# A Nanobody Against an HxlR-Type Helix-Turn-Helix Protein

A helical glutamate, met by both a tyrosine and an arginine of the starting nanobody, marks this site on a bacterial HTH hxlR-type domain-containing protein.

Target sequence: MIKKEERNSIIEICPVRNVVSRFGNKWALLVILVLSEQGTVRFNELCRLIPDVSSRVLSGTLRTLEADGLIARKVYPVVPPKVEYRLTDIGSSLVPFIVQLTEWAQTNMKSIIKHRKKLEAKQME

Starting binder sequence: EVQLLESGGGEVQPGGSLRLSCAASGFTISLYYMSWYRQAPGKQREWVSTITVLGNTEYAESVKGRFTISRDNAKNTLYLQMSSLRAEDTAVYYCARKERLAGFLPGIDLDVWGQGTLVTVKP

Co-folded model of the target and the binder:
Amino acid sequence: MIKKEERNSIIEICPVRNVVSRFGNKWALLVILVLSEQGTVRFNELCRLIPDVSSRVLSGTLRTLEADGLIARKVYPVVPPKVEYRLTDIGSSLVPFIVQLTEWAQTNMKSIIKHRKKLEAKQME
Amino acid sequence: EVQLLESGGGEVQPGGSLRLSCAASGFTISLYYMSWYRQAPGKQREWVSTITVLGNTEYAESVKGRFTISRDNAKNTLYLQMSSLRAEDTAVYYCARKERLAGFLPGIDLDVWGQGTLVTVKP
Repeated sequence: MIKKEERNSIIEICPVRNVVSRFGNKWALLVILVLSEQGTVRFNELCRLIPDVSSRVLSGTLRTLEADGLIARKVYPVVPPKVEYRLTDIGSSLVPFIVQLTEWAQTNMKSIIKHRKKLEAKQME
Repeated sequence: EVQLLESGGGEVQPGGSLRLSCAASGFTISLYYMSWYRQAPGKQREWVSTITVLGNTEYAESVKGRFTISRDNAKNTLYLQMSSLRAEDTAVYYCARKERLAGFLPGIDLDVWGQGTLVTVKP
């Protein structure tokens, strides 16, 4: 049995799983895709472009992406203050993988749904 | 600025070959479905061929086996190699960038069209 301290050390040594976890967060993926298409975007515009995400969830998503260095936040010294978001070079380099994963999902969606329905029917027997 | 510029059109005899090019600027073509369309005089624009992000290719039945779509990602250029050309292939050929998000966010990935290049196959 792995001790709690050893488990925490393993997590710290393997930063790859932290970065890959962004693929499991649909809001992070959507923000990256939107910025890749729109360029530099204000917070309220992101809310409009992703209408099913709450402002709280979007704000947390943006903080996480900024902390990972995948997006950049720019504050203009004007009145009223203007805050914009864009992909960094590292964030932009992620876009091809997200787009390819999306195409893979679309290609296989019928098979995935069909298999799930078979399993759900079997479990009800 | 997102732009598509077709070239390589011209006049050719039946059975001949041409290679069309579409130079893209302002975006990376490998991140989008890229297509060729054509429009003969007096007819509606019709789909010819598509290359997907993963590199899969599809063709209209009327051009299968005669046309090959490809891309050169380093040159950010889409190609259509046309062979065994027929009189009915006479048309203005258009390069198009198609939506990428596949319905996640409809209306964000608007289609982008080139200005077209004329291909004439003499009867």

All structures and binding effects described here are computed predictions rather than measurements. Residues are numbered sequentially along each chain, not by an antibody scheme. Every substitution is in the binder, and each mutant is compared with the parent, the best design so far.

## CDR3 beside target Glu37

The first mutant has asparagine in place of Arg97, a CDR3 residue that grazes target Glu37. The binder's predicted hold on the target loosens. The mutant cannot be placed reliably, so any explanation is tentative, but a positive charge near the glutamate may help.

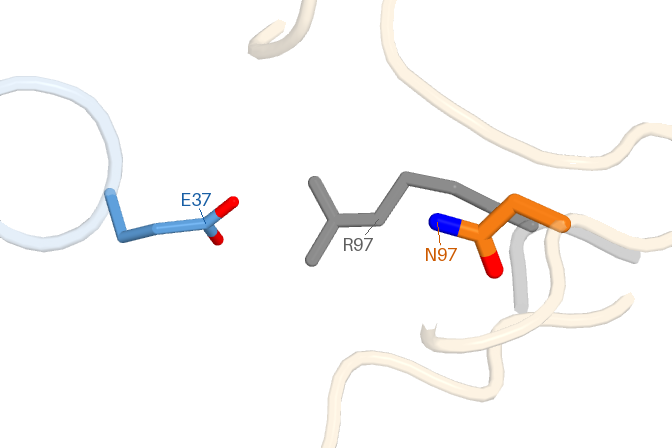
Asparagine (orange) in place of binder Arg97 (gray), with target Glu37 (blue). Throughout, dashed lines are the polar contacts of just the one model drawn; some don't hold up in repeat predictions, and the text doesn't count them.

Binder Arg100 hydrogen-bonds to target Ser36, forms a salt bridge with Glu37 and rests against Val99. Leucine in place of Arg100 is predicted to reduce affinity sharply compared with the parent. No dependable pose emerges, though a pure hydrocarbon may be ill suited to this partly polar patch.

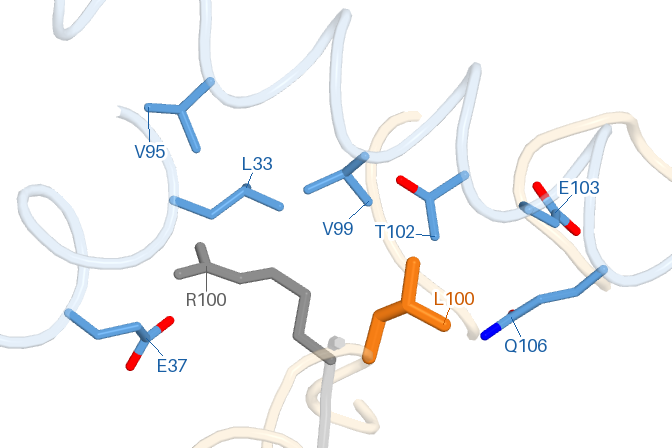
Leucine in place of binder Arg100, with target residues including Glu37 and Val99.

Histidine in place of Arg100 alters the same contacts. The modelled complex shows improved binding, and this mutant becomes the parent. His100 only brushes target Val99 and Gln106, so its contacts do not explain the gain.

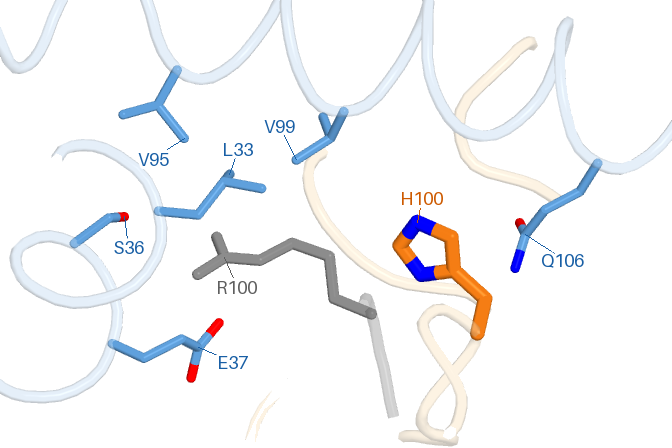
Histidine in place of binder Arg100, with target residues including Ser36, Glu37, Val99 and Gln106.

## CDR2 along the helix

Proline in place of Val53 changes a CDR2 residue that lies against target Val99 and Gln100 and hydrogen-bonds through its backbone to Glu103. The predicted result for binding is near parity with the parent, which is retained. Pro53 keeps only the Val99 contact. Proline has no amide hydrogen to donate, but its rigidity may offset that loss.

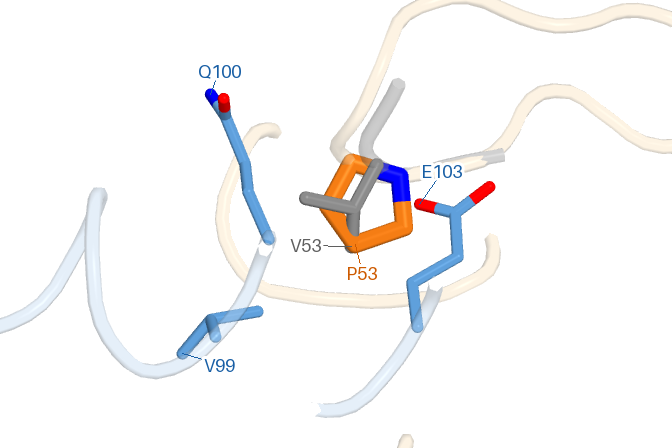
Proline in place of binder Val53, with target Val99, Gln100 and Glu103.

## CDR3 across the helical face

Serine in place of Glu99 replaces a side chain with no lasting target contact. Predicted binding is stronger, and the substitution is carried forward. Ser99 hydrogen-bonds to target Glu37, and the pose shifts. Binder His100 now meets target Leu33 and bonds to Ser36, and binder Tyr33 bonds to target Gln106, while the bond from binder Tyr32 to Glu37 is among the contacts lost. A small hydroxyl probably suits the target's carboxylate better than another negative charge does.

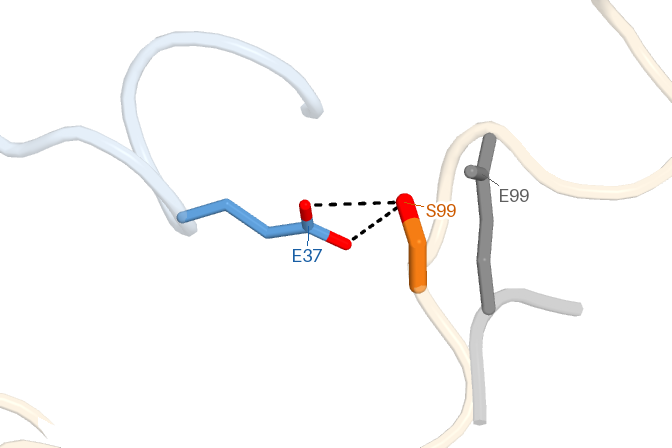
Serine in place of binder Glu99, with target Glu37 and the old binder overlaid on the new pose.

Binder Gly103 likewise makes no consistent contact. With phenylalanine in place of Gly103, the modelled hold tightens, giving a new parent. The ring lies on target Thr102 and Gln106, plausibly covering surface that glycine leaves exposed. Elsewhere, binder Arg97 gains a salt bridge to target Glu37, and binder Leu101 and Leu105 reach target Leu49 and Pro51, respectively, although the hydrogen bonds just gained by Tyr33 and His100 disappear.

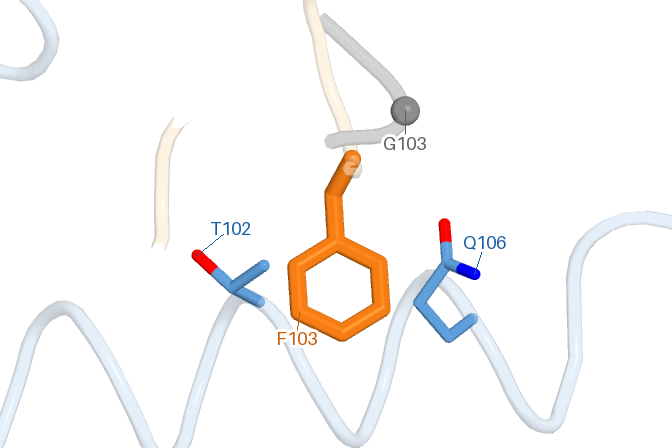
Phenylalanine in place of binder Gly103, with target Thr102 and Gln106.

Alanine in place of Arg97 revisits the residue now paired with target Glu37. Compared with the parent, it is predicted to reduce affinity. Ala97 makes no stable contact and, as with asparagine, the missing positive charge is a likely cause.

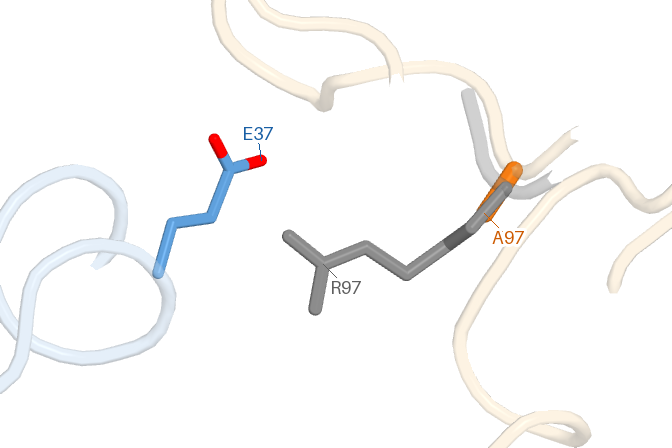
Alanine in place of binder Arg97, with target Glu37.

Binder Leu101 sits against target Val34 and Leu49. With asparagine in place of Leu101, the computed complex shows impaired binding. Asn101 merely skims target Val34 and Glu37, and binder Arg97 loses its salt bridge. A polar amide is probably a poor partner for these nonpolar side chains.

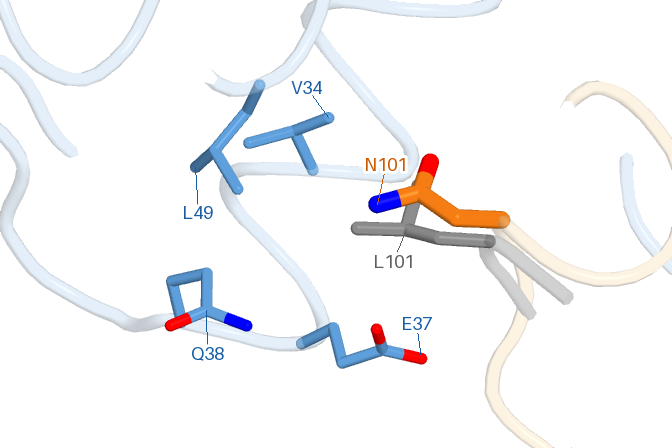
Asparagine in place of binder Leu101, with target Val34, Glu37, Gln38 and Leu49.

## The CDR1 and CDR2 contacts

Tryptophan in place of Tyr32 enlarges a CDR1 ring that leans on target Glu37. The predicted result is a loss of binding relative to the parent. Trp32 still touches Glu37, but binder Arg97 loses its salt bridge and His100 its packing there, suggesting that the larger ring disturbs its neighbours.

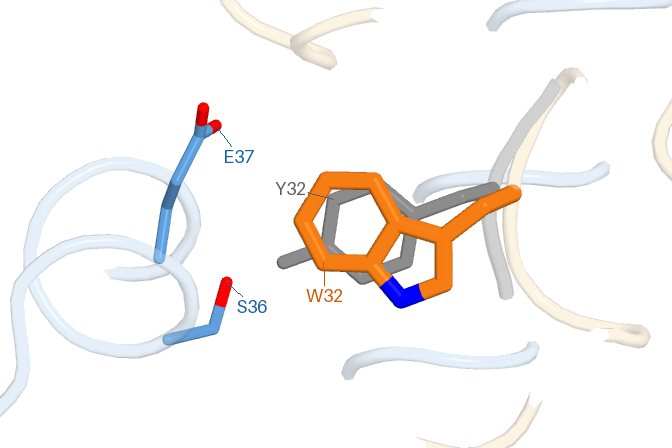
Tryptophan in place of binder Tyr32, with target Ser36 and Glu37.

In CDR2, Leu54 rests on target Gln100 and Glu103, and its backbone hydrogen-bonds to the latter. With histidine in place of Leu54, predicted binding is much weaker. His54 still touches Glu103, but the Gln100 contact goes, as do the hydrogen bonds from binder positions 52, 53 and 54. Leucine probably helps seat the loop around this carboxylate.

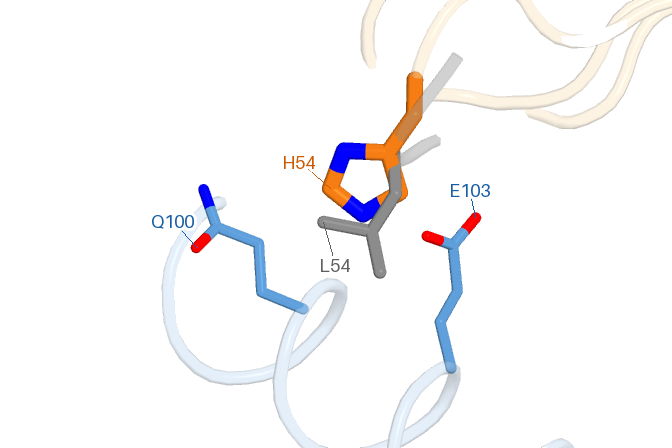
Histidine in place of binder Leu54, with target Gln100 and Glu103.

In CDR1, Leu31 contacts target Pro96. With phenylalanine in place of Leu31, the binder's computed hold loosens. Phe31 keeps that contact, but binder Arg97 loses its salt bridge to target Glu37. The extra bulk may nudge the binder out of position.

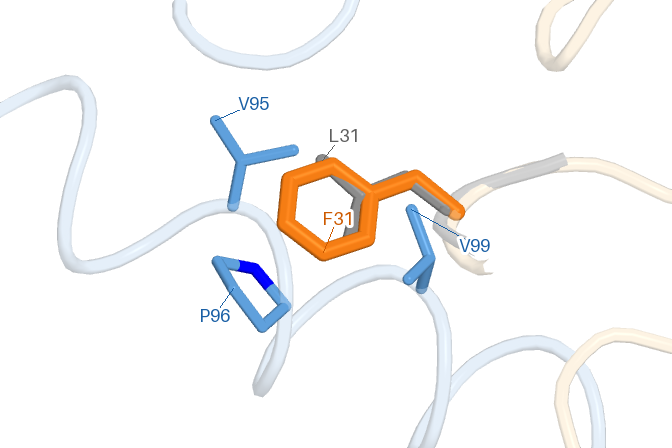
Phenylalanine in place of binder Leu31, with target Val95, Pro96 and Val99.

## CDR3 at the target loop

Binder Leu105 lies against target Leu49 and Pro51. Tyrosine in place of Leu105 is predicted to enhance affinity, and this mutant becomes the parent. Tyr105 spans target Ile50, Pro51 and Asp52 and hydrogen-bonds to Asp52. A ring tipped with a hydroxyl seems to match this loop's mix of nonpolar and acidic groups. At target Glu37, binder Tyr32 regains its hydrogen bond, while binder Arg97 loses its salt bridge and binder Asp111 comes close.

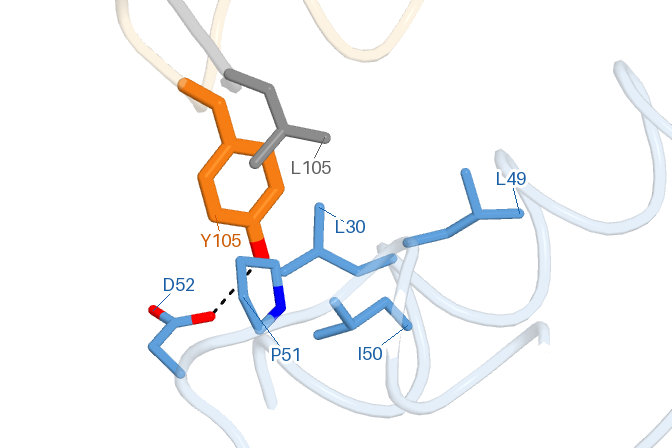
Tyrosine in place of binder Leu105, with target Leu30, Leu49, Ile50, Pro51 and Asp52.

Glutamate in place of Tyr105 presents a carboxylate to the same loop. The modelled complex shows impaired binding. Glu105 retains packing only with target Pro51 and lies near Asp52, so lost surface and charge repulsion probably both contribute.

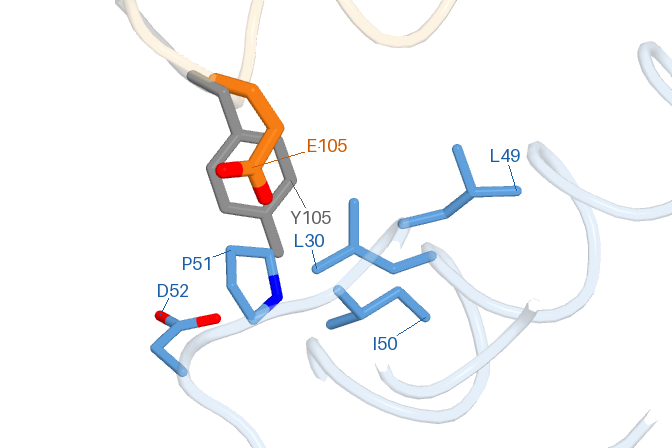
Glutamate in place of binder Tyr105, with target Leu30, Leu49, Ile50, Pro51 and Asp52.

## CDR1 beside target Pro96

Glutamine in place of Leu31 puts a polar side chain where leucine meets target Pro96. Predicted binding is roughly level with the parent, which stays unchanged. Gln31 settles against target Val95 instead, perhaps trading one contact for a comparable one.

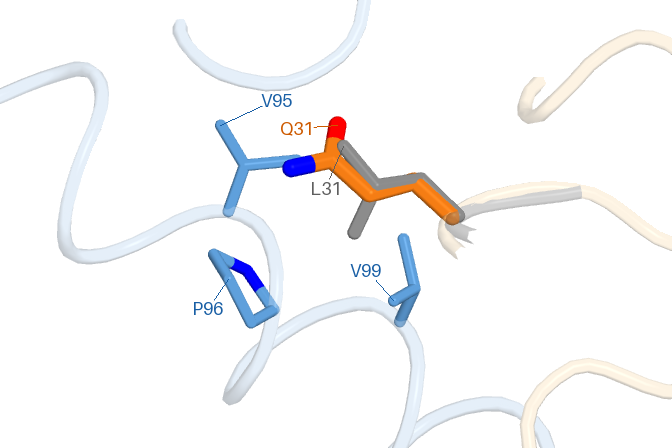
Glutamine in place of binder Leu31, with target Val95, Pro96 and Val99.

Serine in place of Leu31 shortens the side chain facing target Pro96. Computed binding is weaker. Ser31 scarcely reaches target Val99, and binder Tyr32 loses its hydrogen bond to target Glu37. Taken with phenylalanine and glutamine, this suggests that size matters more here than polarity.

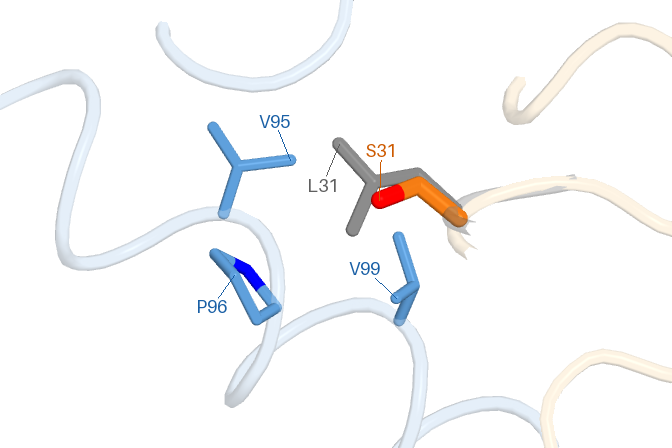
Serine in place of binder Leu31, with target Val95, Pro96 and Val99.

## The whole interface

The best design combines Ser99, His100, Phe103 and Tyr105, all in CDR3. It is predicted to bind far better than the start, with a confidently modelled interface.

Final binder sequence: EVQLLESGGGEVQPGGSLRLSCAASGFTISLYYMSWYRQAPGKQREWVSTITVLGNTEYAESVKGRFTISRDNAKNTLYLQMSSLRAEDTAVYYCARKSHLAFFYPGIDLDVWGQGTLVTVKP

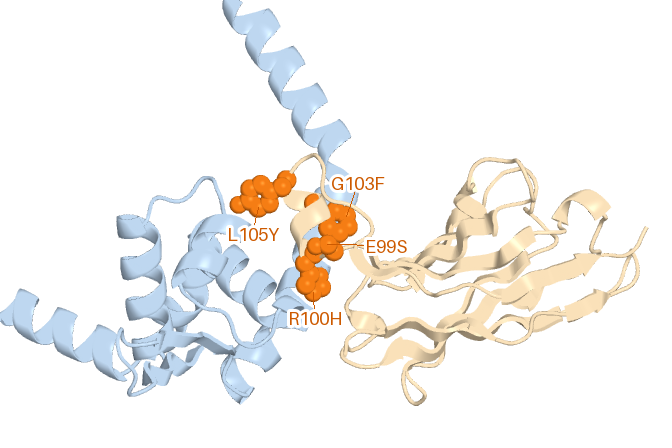
The final complex, with the target pale blue, the binder pale orange and side chains that differ from the start as orange spheres.

The predictions favor neutral hydrogen-bond donors around the target's glutamates: binder Tyr32, Ser99 and the His100 backbone at Glu37, and binder Thr52, Asn56 and the backbone of Val53 and Leu54 at Glu103. They also favor nonpolar cover from CDR3, with Leu101 on target Val34, Phe103 on target Thr102 and Gln106, and the unvaried Phe104 on target Leu30, Leu33 and Thr102. Tyrosine at binder position 105 suits the target loop, and a medium-sized side chain suits position 31. Binder Arg97 is preferred to both alternatives tried, although the final model lacks its salt bridge.

In the binder, the predictions disfavor glutamate at 99 or 105, leucine at 100, asparagine at 101, histidine at 54, larger rings at 31 or 32, and a side chain as short as serine at 31.